The target is a VRR-NUC domain-containing protein from Bacilli: MAGPEKKIEDKIKKYLDSLGAYYLKVHGSMYQPSGTPDILACVNGRFIGIEVKRPDGKGRESALQKSKIKKIRSAGGVAFFAKSVEEVSAMLKHENVI

Starting antibody Fv (heavy chain H: and light chain L:, each numbered sequentially): VH: QVQLVQSGAEVKKPGASVKVSCKASGYTFTSSNIHWVRQAPGQGLEWMGYINPNSGNTKYAQNFQDRVTMTRDTSISTAYMELSRLRSDDTAVYYCARRILGSEDDTLEYYWGQGTTVTVSS VL: DIVMSQSPSSLSASVGDRVTITCKSSQSLYLTFYEKLALAWYQQKPGKSPKLLIYWASNRASGVPDRFSGSGSGTDFTLTISSLQPEDFATYYCQQYYSYITFGQGTKLEIK

Predicted complex (target, then binder):
């Protein structure tokens, strides 16, 4: 049975599919920079990084995750934490991606 | 100095269309979205939608979805809003606006056009 | 769509008065990532484009006098002018930017 974070991630991927996004799930490996967001996507020509968080709020965001989010945003992309599809949708609308 | 300069006042009959232009200067036109907002006489502000000038992607408010078209010409740094099948209650001042949300400090800035008065009367 | 309900519709006050305008949203405007409320206040004088006063519910925009302040929680928001000046005669709008944009219907502030 998938854990809480995985269930939310799957819903987010389905939501991204409904938007016509291209996305990939980032799996941790020694070939990737640390703190890379869980999902990288292209939505309406915008680079999107999404760090999926547990709905119970157990983990705090690491300094490394925050640093990578800031780098994406400084480069003109959109990046954020989210613990639900509703938060992803709100952020994409707030950032005028959709 | 950021400027948004809009086209002049228009008088239209019901059933016609109007196309308002918004020429941007003082910044990179494709770097931020252009929003359109209208205000009927004595009424409040009503958001109509936005265009991403880089991609041409748009989002329209539900009330305007069937009648509004937003476009742009990047070669002259100009955004357009066209409203079709005009009614008398479309009489309003139409504004374009550039919204900027700072990436590092989350500051919000708006730059507004001067407004374009559209009068729809028989 | 998020509905913004603003009160009062109009208000008369004297120079030097403390004025409070309220705004209520149909849902929370809290953006978890920003840890902030996506609510802005605008001032509009007759014949002029709107001017941004407050963003993120409580942050004053550049060049806005410190007599203007904003506060709020969840769905309930307040704009306060601590000591009303003659130039503050205007219509004031709240605006949500949580999801797209919606304006309140406005509050006309008249100076006695």
């Amino acid at each position: 049975m998938a854990g809480p974070e995985k269930k939310i991630e799957d819903k987010i991927k389905k939501y991204l599919d409904s938007l016509g996004a291209y996305y990939l799930k980032v799996h941790g490996s020694m070939y990737q920079p640390s703190g890379t967001p869980d999902i990288l996507a292209c939505v309406n020509g915008r680079f999107i990084g999404i760090e999926v968080k547990r709905p119970d709020g157990k983990g705090r965001e690491s300094a490394l995750q925050k640093s990578k989010i800031k780098k994406i945003r400084s480069a003109g992309g959109v990046a954020f934490f989210a613990k639900s599809v509703e938060e992803v949708s709100a952020m994409l609308k707030h950032e005028n991606v959709i | 100095q950021v400027q948004l300069v809009q086209s002049g006042a228009e008088v239209k009959k019901p059933g016609a269309s109007v196309k308002v232009s918004c020429k941007a200067s003082g910044y990179t036109f494709t770097s931020s979205n252009i929003h359109w907002v209208r205000q009927a006489p004595g009424q409040g502000l009503e958001w109509m939608g936005y265009i991403n000038p880089n991609s041409g992607n748009t989002k329209y408010a539900q009330n305007f979805q069937d009648r509004v078209t937003m476009t742009r010409d990047t070669s002259i740094s100009t955004a357009y809003m066209e409203l079709s099948r005009l009614r008398s209650d479309d009489t309003a001042v139409y504004y374009c606006a550039r919204r900027i949300l700072g990436s590092e400090d989350d500051t919000l800035e708006y730059y507004w056009g001067q407004g374009t008065t559209v009068t729809v009367s028989s | 769509d998020i509905v913004m309900s603003q009160s009062p519709s109009s208000l008369s006050a004297s120079v030097g008065d403390r004025v409070t305008i309220t705004c209520k949203s149909s849902q929370s405007l809290y953006l978890t990532f920003y840890e902030k409320l996506a609510l802005a206040w605008y001032q509009q004088k007759p014949g002029k484009s709107p001017k941004l006063l407050i963003y993120w519910a409580s942050n004053r925009a550049s060049g806005v006098p410190d007599r203007f302040s904003g506060s709020g929680s969840g769905t309930d928001f307040t704009l306060t002018i601590s000591s009303l000046q003659p130039e503050d005669f205007a219509t004031y709008y709240c605006q949500q930017y949580y999801s797209y944009i919606t304006f309140g219907q406005g509050t006309k502030l008249e100076i006695k």

All structures and outcomes here were predicted by computation, and none was measured in the laboratory.

## Step 1: H:99 and H:103

R to S at position H:99 and S to Q at position H:103 were compared with the parent, the best design so far, and predicted binding greatly favored the parent. In its CDR-H3, H:R99 hydrogen-bonded to the backbone of target H94, and the backbone of H:S103 bonded to target R73 (target residues carry no prefix). The variant gave no reliable complex, leaving the cause unclear.

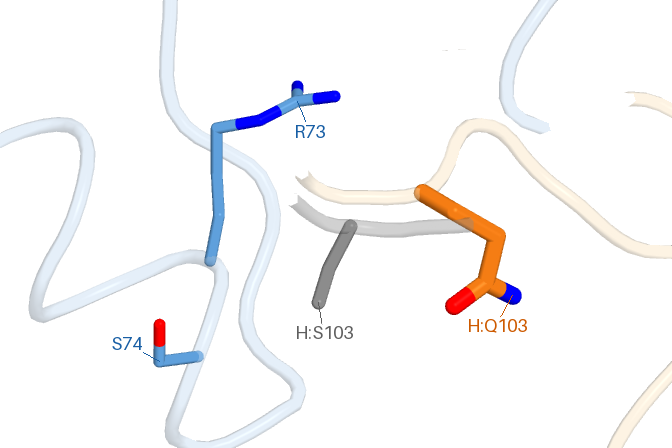
S to Q at position H:103 beside R73 and S74, with the old side chain gray, the new one orange and target residues blue. Dashes in these pictures mark polar contacts in a single prediction; the text counts only contacts that most of the models share.

## Step 2: H:33, H:57 and H:102

For N to S at position H:33, N to R at position H:57 and G to N at position H:102, the predicted binding outlook was positive, and the variant became the parent. In CDR-H2, H:N57 had bonded to the backbone of N44, while the longer arginine both bonded to that loop residue and lay against it. H:S33 preserved the contact with N96, and H:N102 made no lasting contact. The added packing may have helped, though no mutation was tested alone.

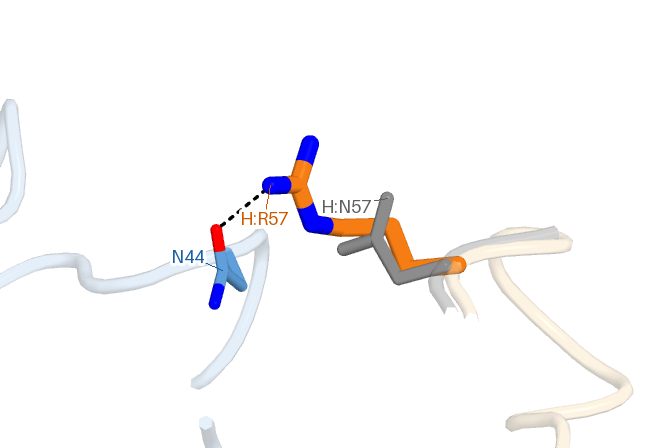
N to R at position H:57, beside target N44.

## Step 3: H:33 and L:31

Engineered into the parent, S to N at position H:33 and L to T at position L:31 were predicted to loosen binding greatly and were dropped. No dependable bound structure emerged. Asparagine at H:33 had already been accommodated against N96 in the starting design, so suspicion fell on L:31 in CDR-L1, where a short, polar threonine might cover H94 less well than leucine.

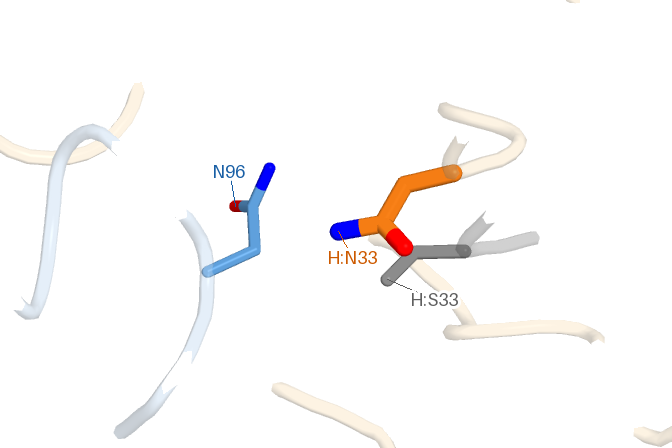
S to N at position H:33, beside target N96.

## Step 4: H:35, L:32 and L:99

With H to T at position H:35, T to F at position L:32 and S to D at position L:99, the design ranked below the parent in predicted binding and was set aside. Hydrogen bonds from H:H35 to N96 and from L:T32 to E87 disappeared. L:F32 rested against F81, K83 and E87, and L:D99 formed a salt bridge with K93, but these gains apparently did not repay the losses.

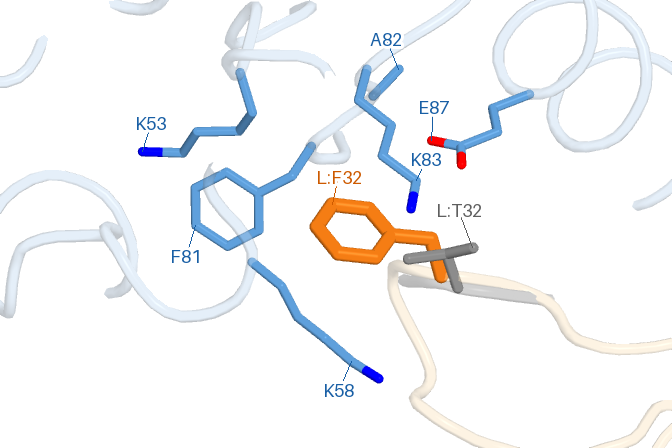
T to F at position L:32, near target F81, K83 and E87.

## Step 5: H:50, L:34 and L:100

Under Y to H at position H:50, Y to Q at position L:34 and Y to W at position L:100, predicted affinity fell sharply, so the parent stayed. Its tyrosines showed how a ring and a hydroxyl can combine packing with polar bonding. H:Y50 bonded to the backbone of N96 and I98, L:Y34 bonded to R73 and E95 while covering M91 and H94, and L:Y100 lay against K93 and I98. The variant could not be placed reliably, and the individual effects remained unknown.

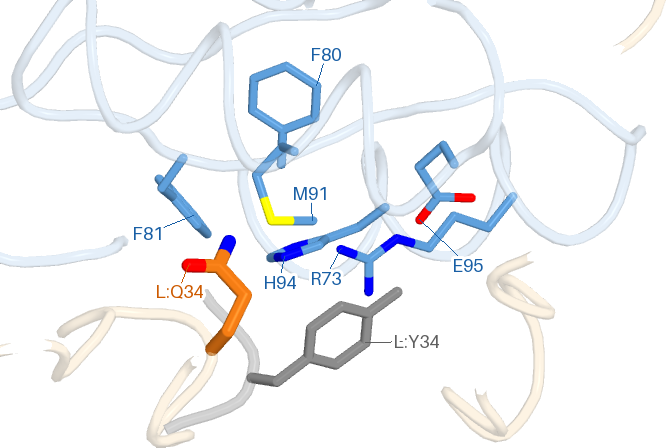
Y to Q at position L:34, near target R73, M91, H94 and E95.

## Step 6: H:57, L:33 and L:98

Weighed against the parent, R to N at position H:57, F to E at position L:33 and Y to F at position L:98 left it with a large advantage in modelled binding. L:F33 had occupied a mostly hydrophobic patch formed by I69, R73, F80, F81 and M91. Glutamate covered less of it and paired with R73, which lost its salt bridge to H:D106 and its hydrogen bond to L:Y34. The new charge may therefore have displaced existing partners. H:N57 touched N44 without bonding, and L:F98 still met A90.

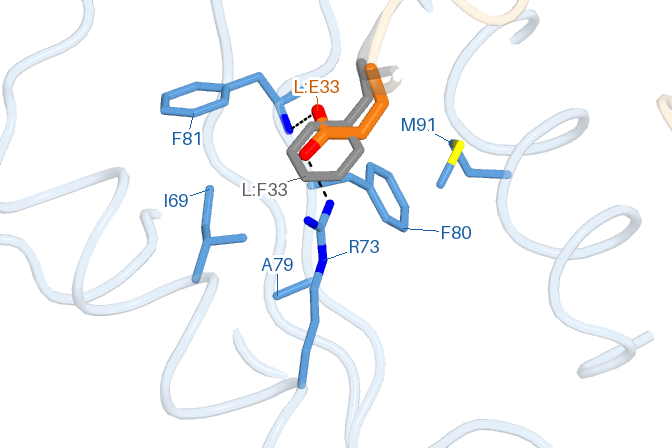
F to E at position L:33, among target I69, R73, F80, F81 and M91.

## Step 7: H:99 and L:34

The computed binding outlook for R to H at position H:99 and Y to E at position L:34 was strongly negative, and neither was kept. No trustworthy complex was obtained. Judging from the parent, histidine may have been too short to reproduce the arginine's bonds to H94, while glutamate removed an aromatic ring and would have put negative charge near E95.

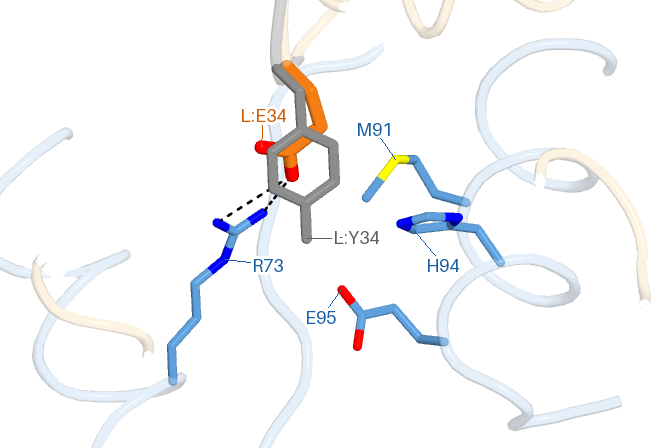
Y to E at position L:34, near target R73, M91, H94 and E95.

## Step 8: H:50, H:57 and L:31

Introduced together, Y to R at position H:50, R to Q at position H:57 and L to F at position L:31 were predicted to leave binding about the same, and the parent was retained. H:R50 still bonded to N96 and the I98 backbone, while H:Q57 only touched N44. L:F31 spread across A90, M91 and H94. Elsewhere, H:L101 and L:W56 gained contact with H94 and L:S99 bonded to K93, perhaps offsetting the lost links from H:S33 and H:H35 to N96 and from H:R99 to the H94 backbone.

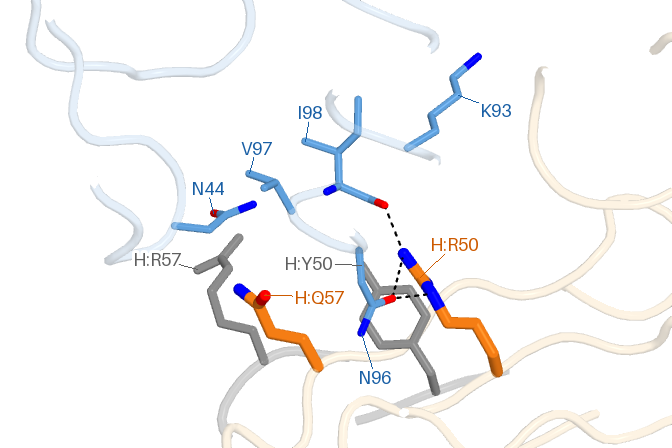
Y to R at position H:50 and R to Q at position H:57, near target N44, N96 and I98.

## Step 9: H:33 and L:34

With S to F at position H:33 and Y to D at position L:34, the design was expected to bind far less well than the parent and was discarded. H:F33 still met N96. L:D34 formed a salt bridge with R73 but gave up M91, H94 and E95. The bonds from H:H35, H:R99 and H:D106 to N96, the H94 backbone and R73 also vanished, and L:F33 reached K66 and K70, suggesting a wider shift of the interface.

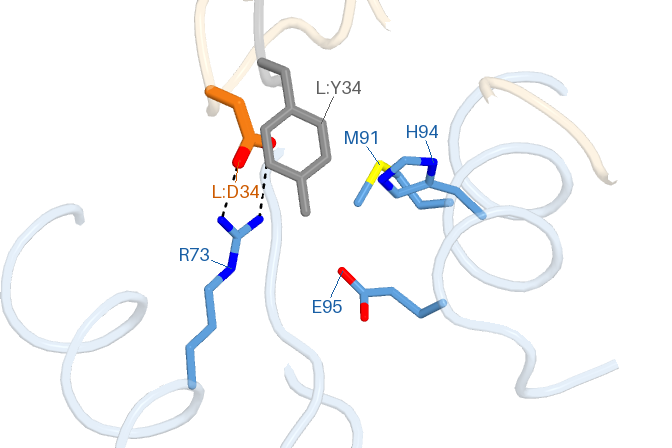
Y to D at position L:34, near target R73, M91, H94 and E95.

## Step 10: H:57, L:32 and L:33

Under R to N at position H:57, T to S at position L:32 and F to Q at position L:33, computed affinity moved downward, and the parent stood. H:N57 bonded to the V97 backbone instead of N44, and L:S32 only grazed E87. L:Q33 lost I69 and F81, while R73 lost its bonds to H:D106 and L:Y34. Even an uncharged polar side chain may fit this hydrophobic patch poorly.

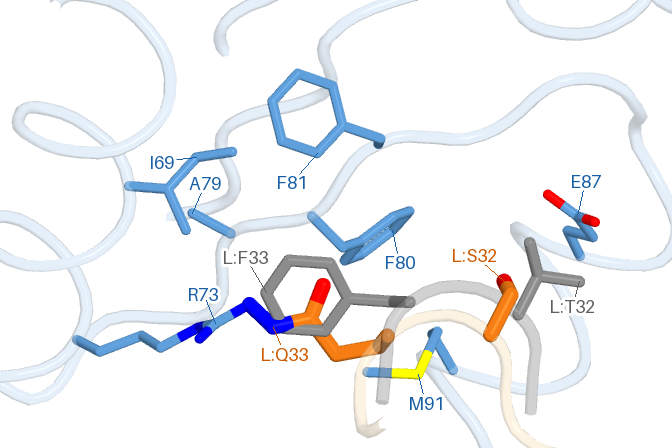
F to Q at position L:33 and T to S at position L:32, near target I69, F80, F81, E87 and M91.

## Step 11: H:33, H:55 and H:99

When S to Y at position H:33, S to Q at position H:55 and R to H at position H:99 were set against the parent, predicted binding heavily favored the parent. There, H:S33 touched N96, H:S55 brushed N44 and H:R99 bonded to H94. Crowding by the larger residues or loss of the arginine's bonds was plausible, but the variant had no well-defined bound arrangement to confirm either.

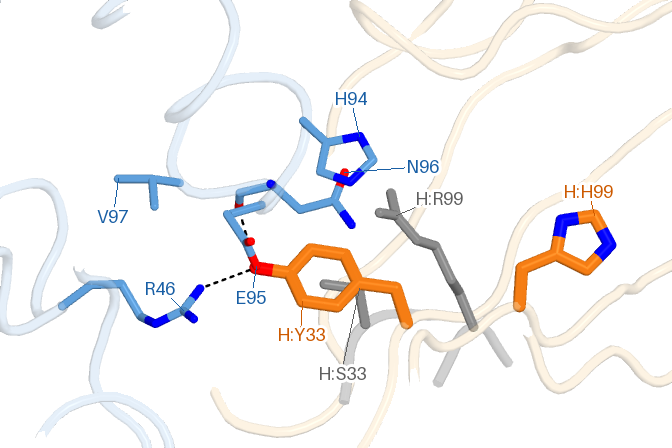
S to Y at position H:33 and R to H at position H:99, near target H94, E95 and N96.

## Step 12: L:33 and L:99

For F to M at position L:33 and S to A at position L:99, the modelled binding outlook was roughly neutral, and the parent was unchanged. Methionine kept contact with I69, F80, F81 and M91, though not R73, suggesting that this patch needed hydrophobic bulk more than a ring. L:A99 settled against K93, and L:L31 gained contact with M91.

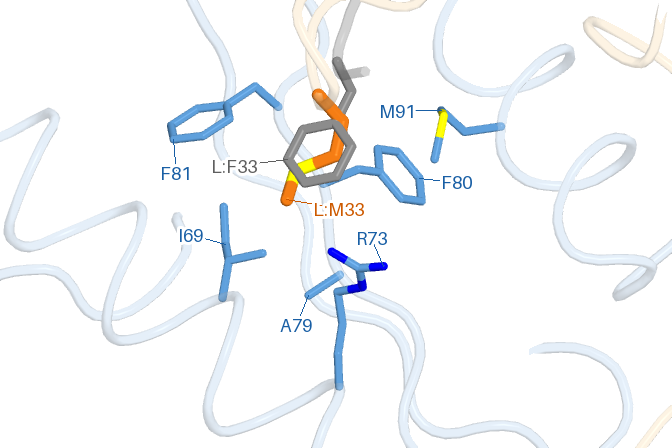
F to M at position L:33, among target I69, F80, F81 and M91.

## Step 13: H:57 and L:99

Built into the parent, R to Y at position H:57 and S to Q at position L:99 were predicted to tighten binding, and both were carried forward. H:Y57 gave up the hydrogen bond to N44 but lay against both N44 and the hydrophobic I98. In CDR-L3, L:Q99 rested on K93, which serine had scarcely reached. Broader packing at either site could have explained the gain.

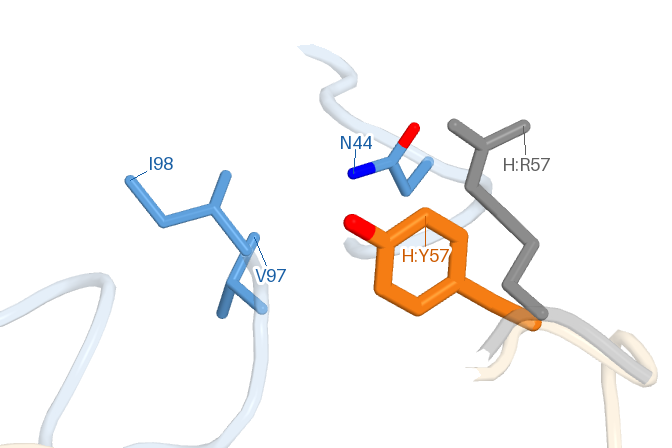
R to Y at position H:57, beside target N44, V97 and I98.

## Step 14: H:33 and L:33

With S to T at position H:33 and F to Y at position L:33, the design ranked alongside the new parent in predicted binding and was not adopted. H:T33 added a hydrogen bond to N96, L:Y33 kept the hydrophobic patch while reaching R73, and L:Y34 gained contact with H94. These conservative mutations seemed tolerated, but their extra contacts brought no clear benefit.

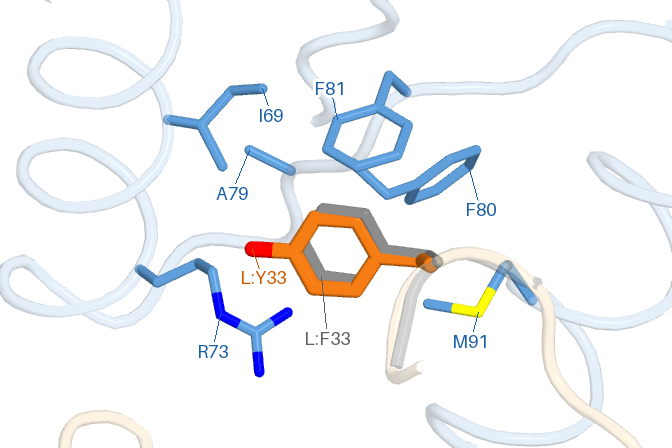
F to Y at position L:33, among target I69, R73, F80, F81 and M91.

## Step 15: H:103 and L:100

Under S to Y at position H:103 and Y to K at position L:100, expected affinity declined, and the parent remained. H:Y103 touched S74 instead of R73. L:Y100 had lain against K93 and I98 and bonded to the I98 backbone, whereas lysine found no stable partner, possibly because it lacked the broad ring and was repelled by K93.

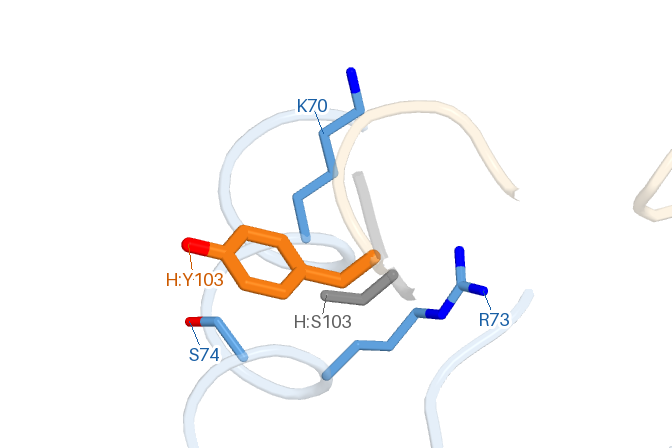
S to Y at position H:103, near target K70, R73 and S74.

## Step 16: H:57, L:32 and L:33

Compared with the parent, Y to N at position H:57, T to Y at position L:32 and F to E at position L:33 were at a large disadvantage in computed binding and were dropped. H:N57 lost I98 but bonded to the V97 backbone, and L:Y32 bonded to K53 and E61 instead of E87. As in step 6, L:E33 paired with R73 while H:D106 and L:Y34 lost their hold on it, strengthening the inference that an acid here disrupted that network.

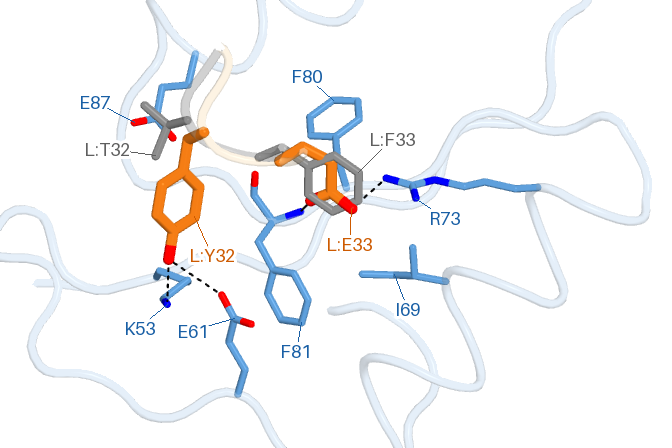
F to E at position L:33 and T to Y at position L:32, near target K53, E61, R73, F81 and E87.

## Step 17: H:103 and L:33

The predicted binding outlook for S to Y at position H:103 and F to Y at position L:33 was about neutral, so the parent was kept. L:Y33 preserved the hydrophobic contacts, and H:Y103 lay against R73 and S74, perhaps compensating for the lost salt bridge between H:D106 and R73. Tolerance of H:Y103 here pointed to L:K100 as the likelier problem in step 15.

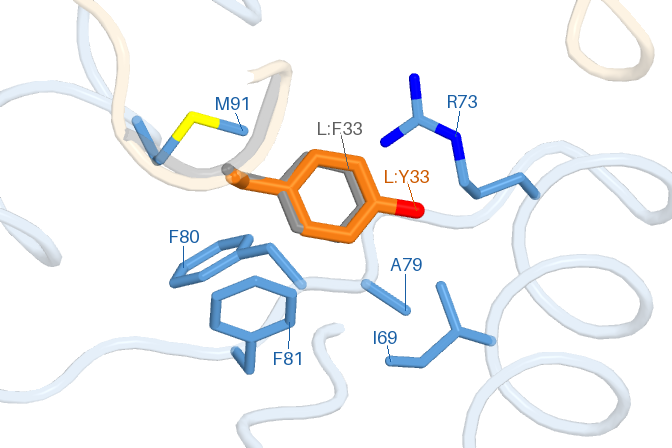
F to Y at position L:33, beside target I69, F80, F81 and M91.

## Step 18: H:52, H:99 and L:34

Placed in the parent, N to E at position H:52, R to H at position H:99 and Y to W at position L:34 were predicted to loosen binding and were not kept. H:E52 made fuller contact with R46, but H:H99 lost the bond to H94. L:W34 still covered R73 and M91 without the tyrosine's bonds to R73 and E95, and H:S103 and H:D106 let go of R73. Packing apparently could not replace the lost polar interactions.

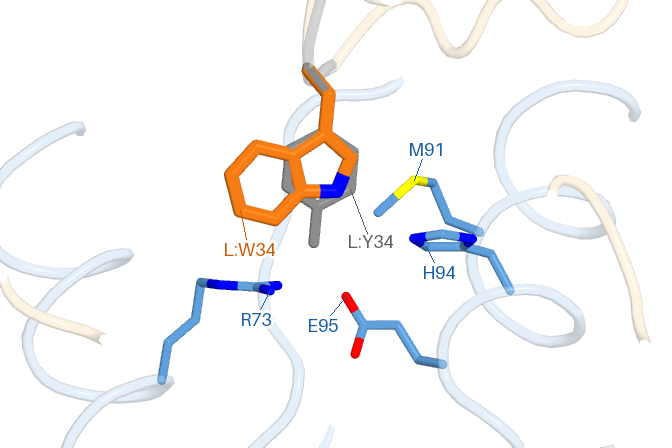
Y to W at position L:34, near target R73, M91, H94 and E95.

## The resulting design

The best design came from step 13 and was predicted to bind far better than the start, with a well-defined modelled interface. It carried N to S at position H:33, N to Y at position H:57, G to N at position H:102 and S to Q at position L:99.

Final sequence: VH: QVQLVQSGAEVKKPGASVKVSCKASGYTFTSSSIHWVRQAPGQGLEWMGYINPNSGYTKYAQNFQDRVTMTRDTSISTAYMELSRLRSDDTAVYYCARRILNSEDDTLEYYWGQGTTVTVSS VL: DIVMSQSPSSLSASVGDRVTITCKSSQSLYLTFYEKLALAWYQQKPGKSPKLLIYWASNRASGVPDRFSGSGSGTDFTLTISSLQPEDFATYYCQQYYQYITFGQGTKLEIK

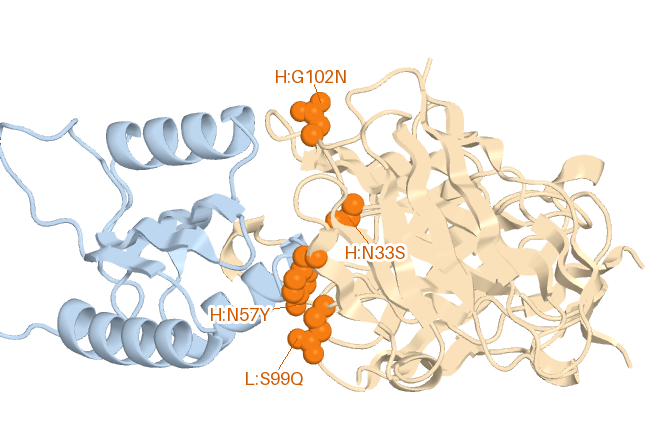
The whole final complex, with the target pale blue, the binder pale orange and side chains that differ from the start as orange spheres.

Because mutations always came in groups, preferences at single positions were inferred. The predictions favored a large, mostly hydrophobic residue at L:33 against I69, F80, F81 and M91, with phenylalanine, methionine and tyrosine all tolerated. They also favored tyrosine at L:34, bonding to R73 and E95, and arginine at H:99, reaching the H94 backbone. Every variant that replaced either fared worse.

Around the target's end loop, the predictions favored a small residue at H:33 and histidine at H:35 beside N96, with tyrosines at H:57 and L:100 against I98. At H:50, tyrosine or arginine could supply the hydrogen bonds. Along the neighboring helix, they favored a hydrophobic L:31 on H94, threonine at L:32 for E87 and glutamine at L:99 on K93.

The predictions argued against glutamate or glutamine at L:33, acids at L:34 and lysine at L:100. In particular, new salt bridges from CDR-L1 to R73 came with the loss of existing bonds, so the favored designs kept that loop's hydrophobic packing and tyrosine hydrogen bonds intact.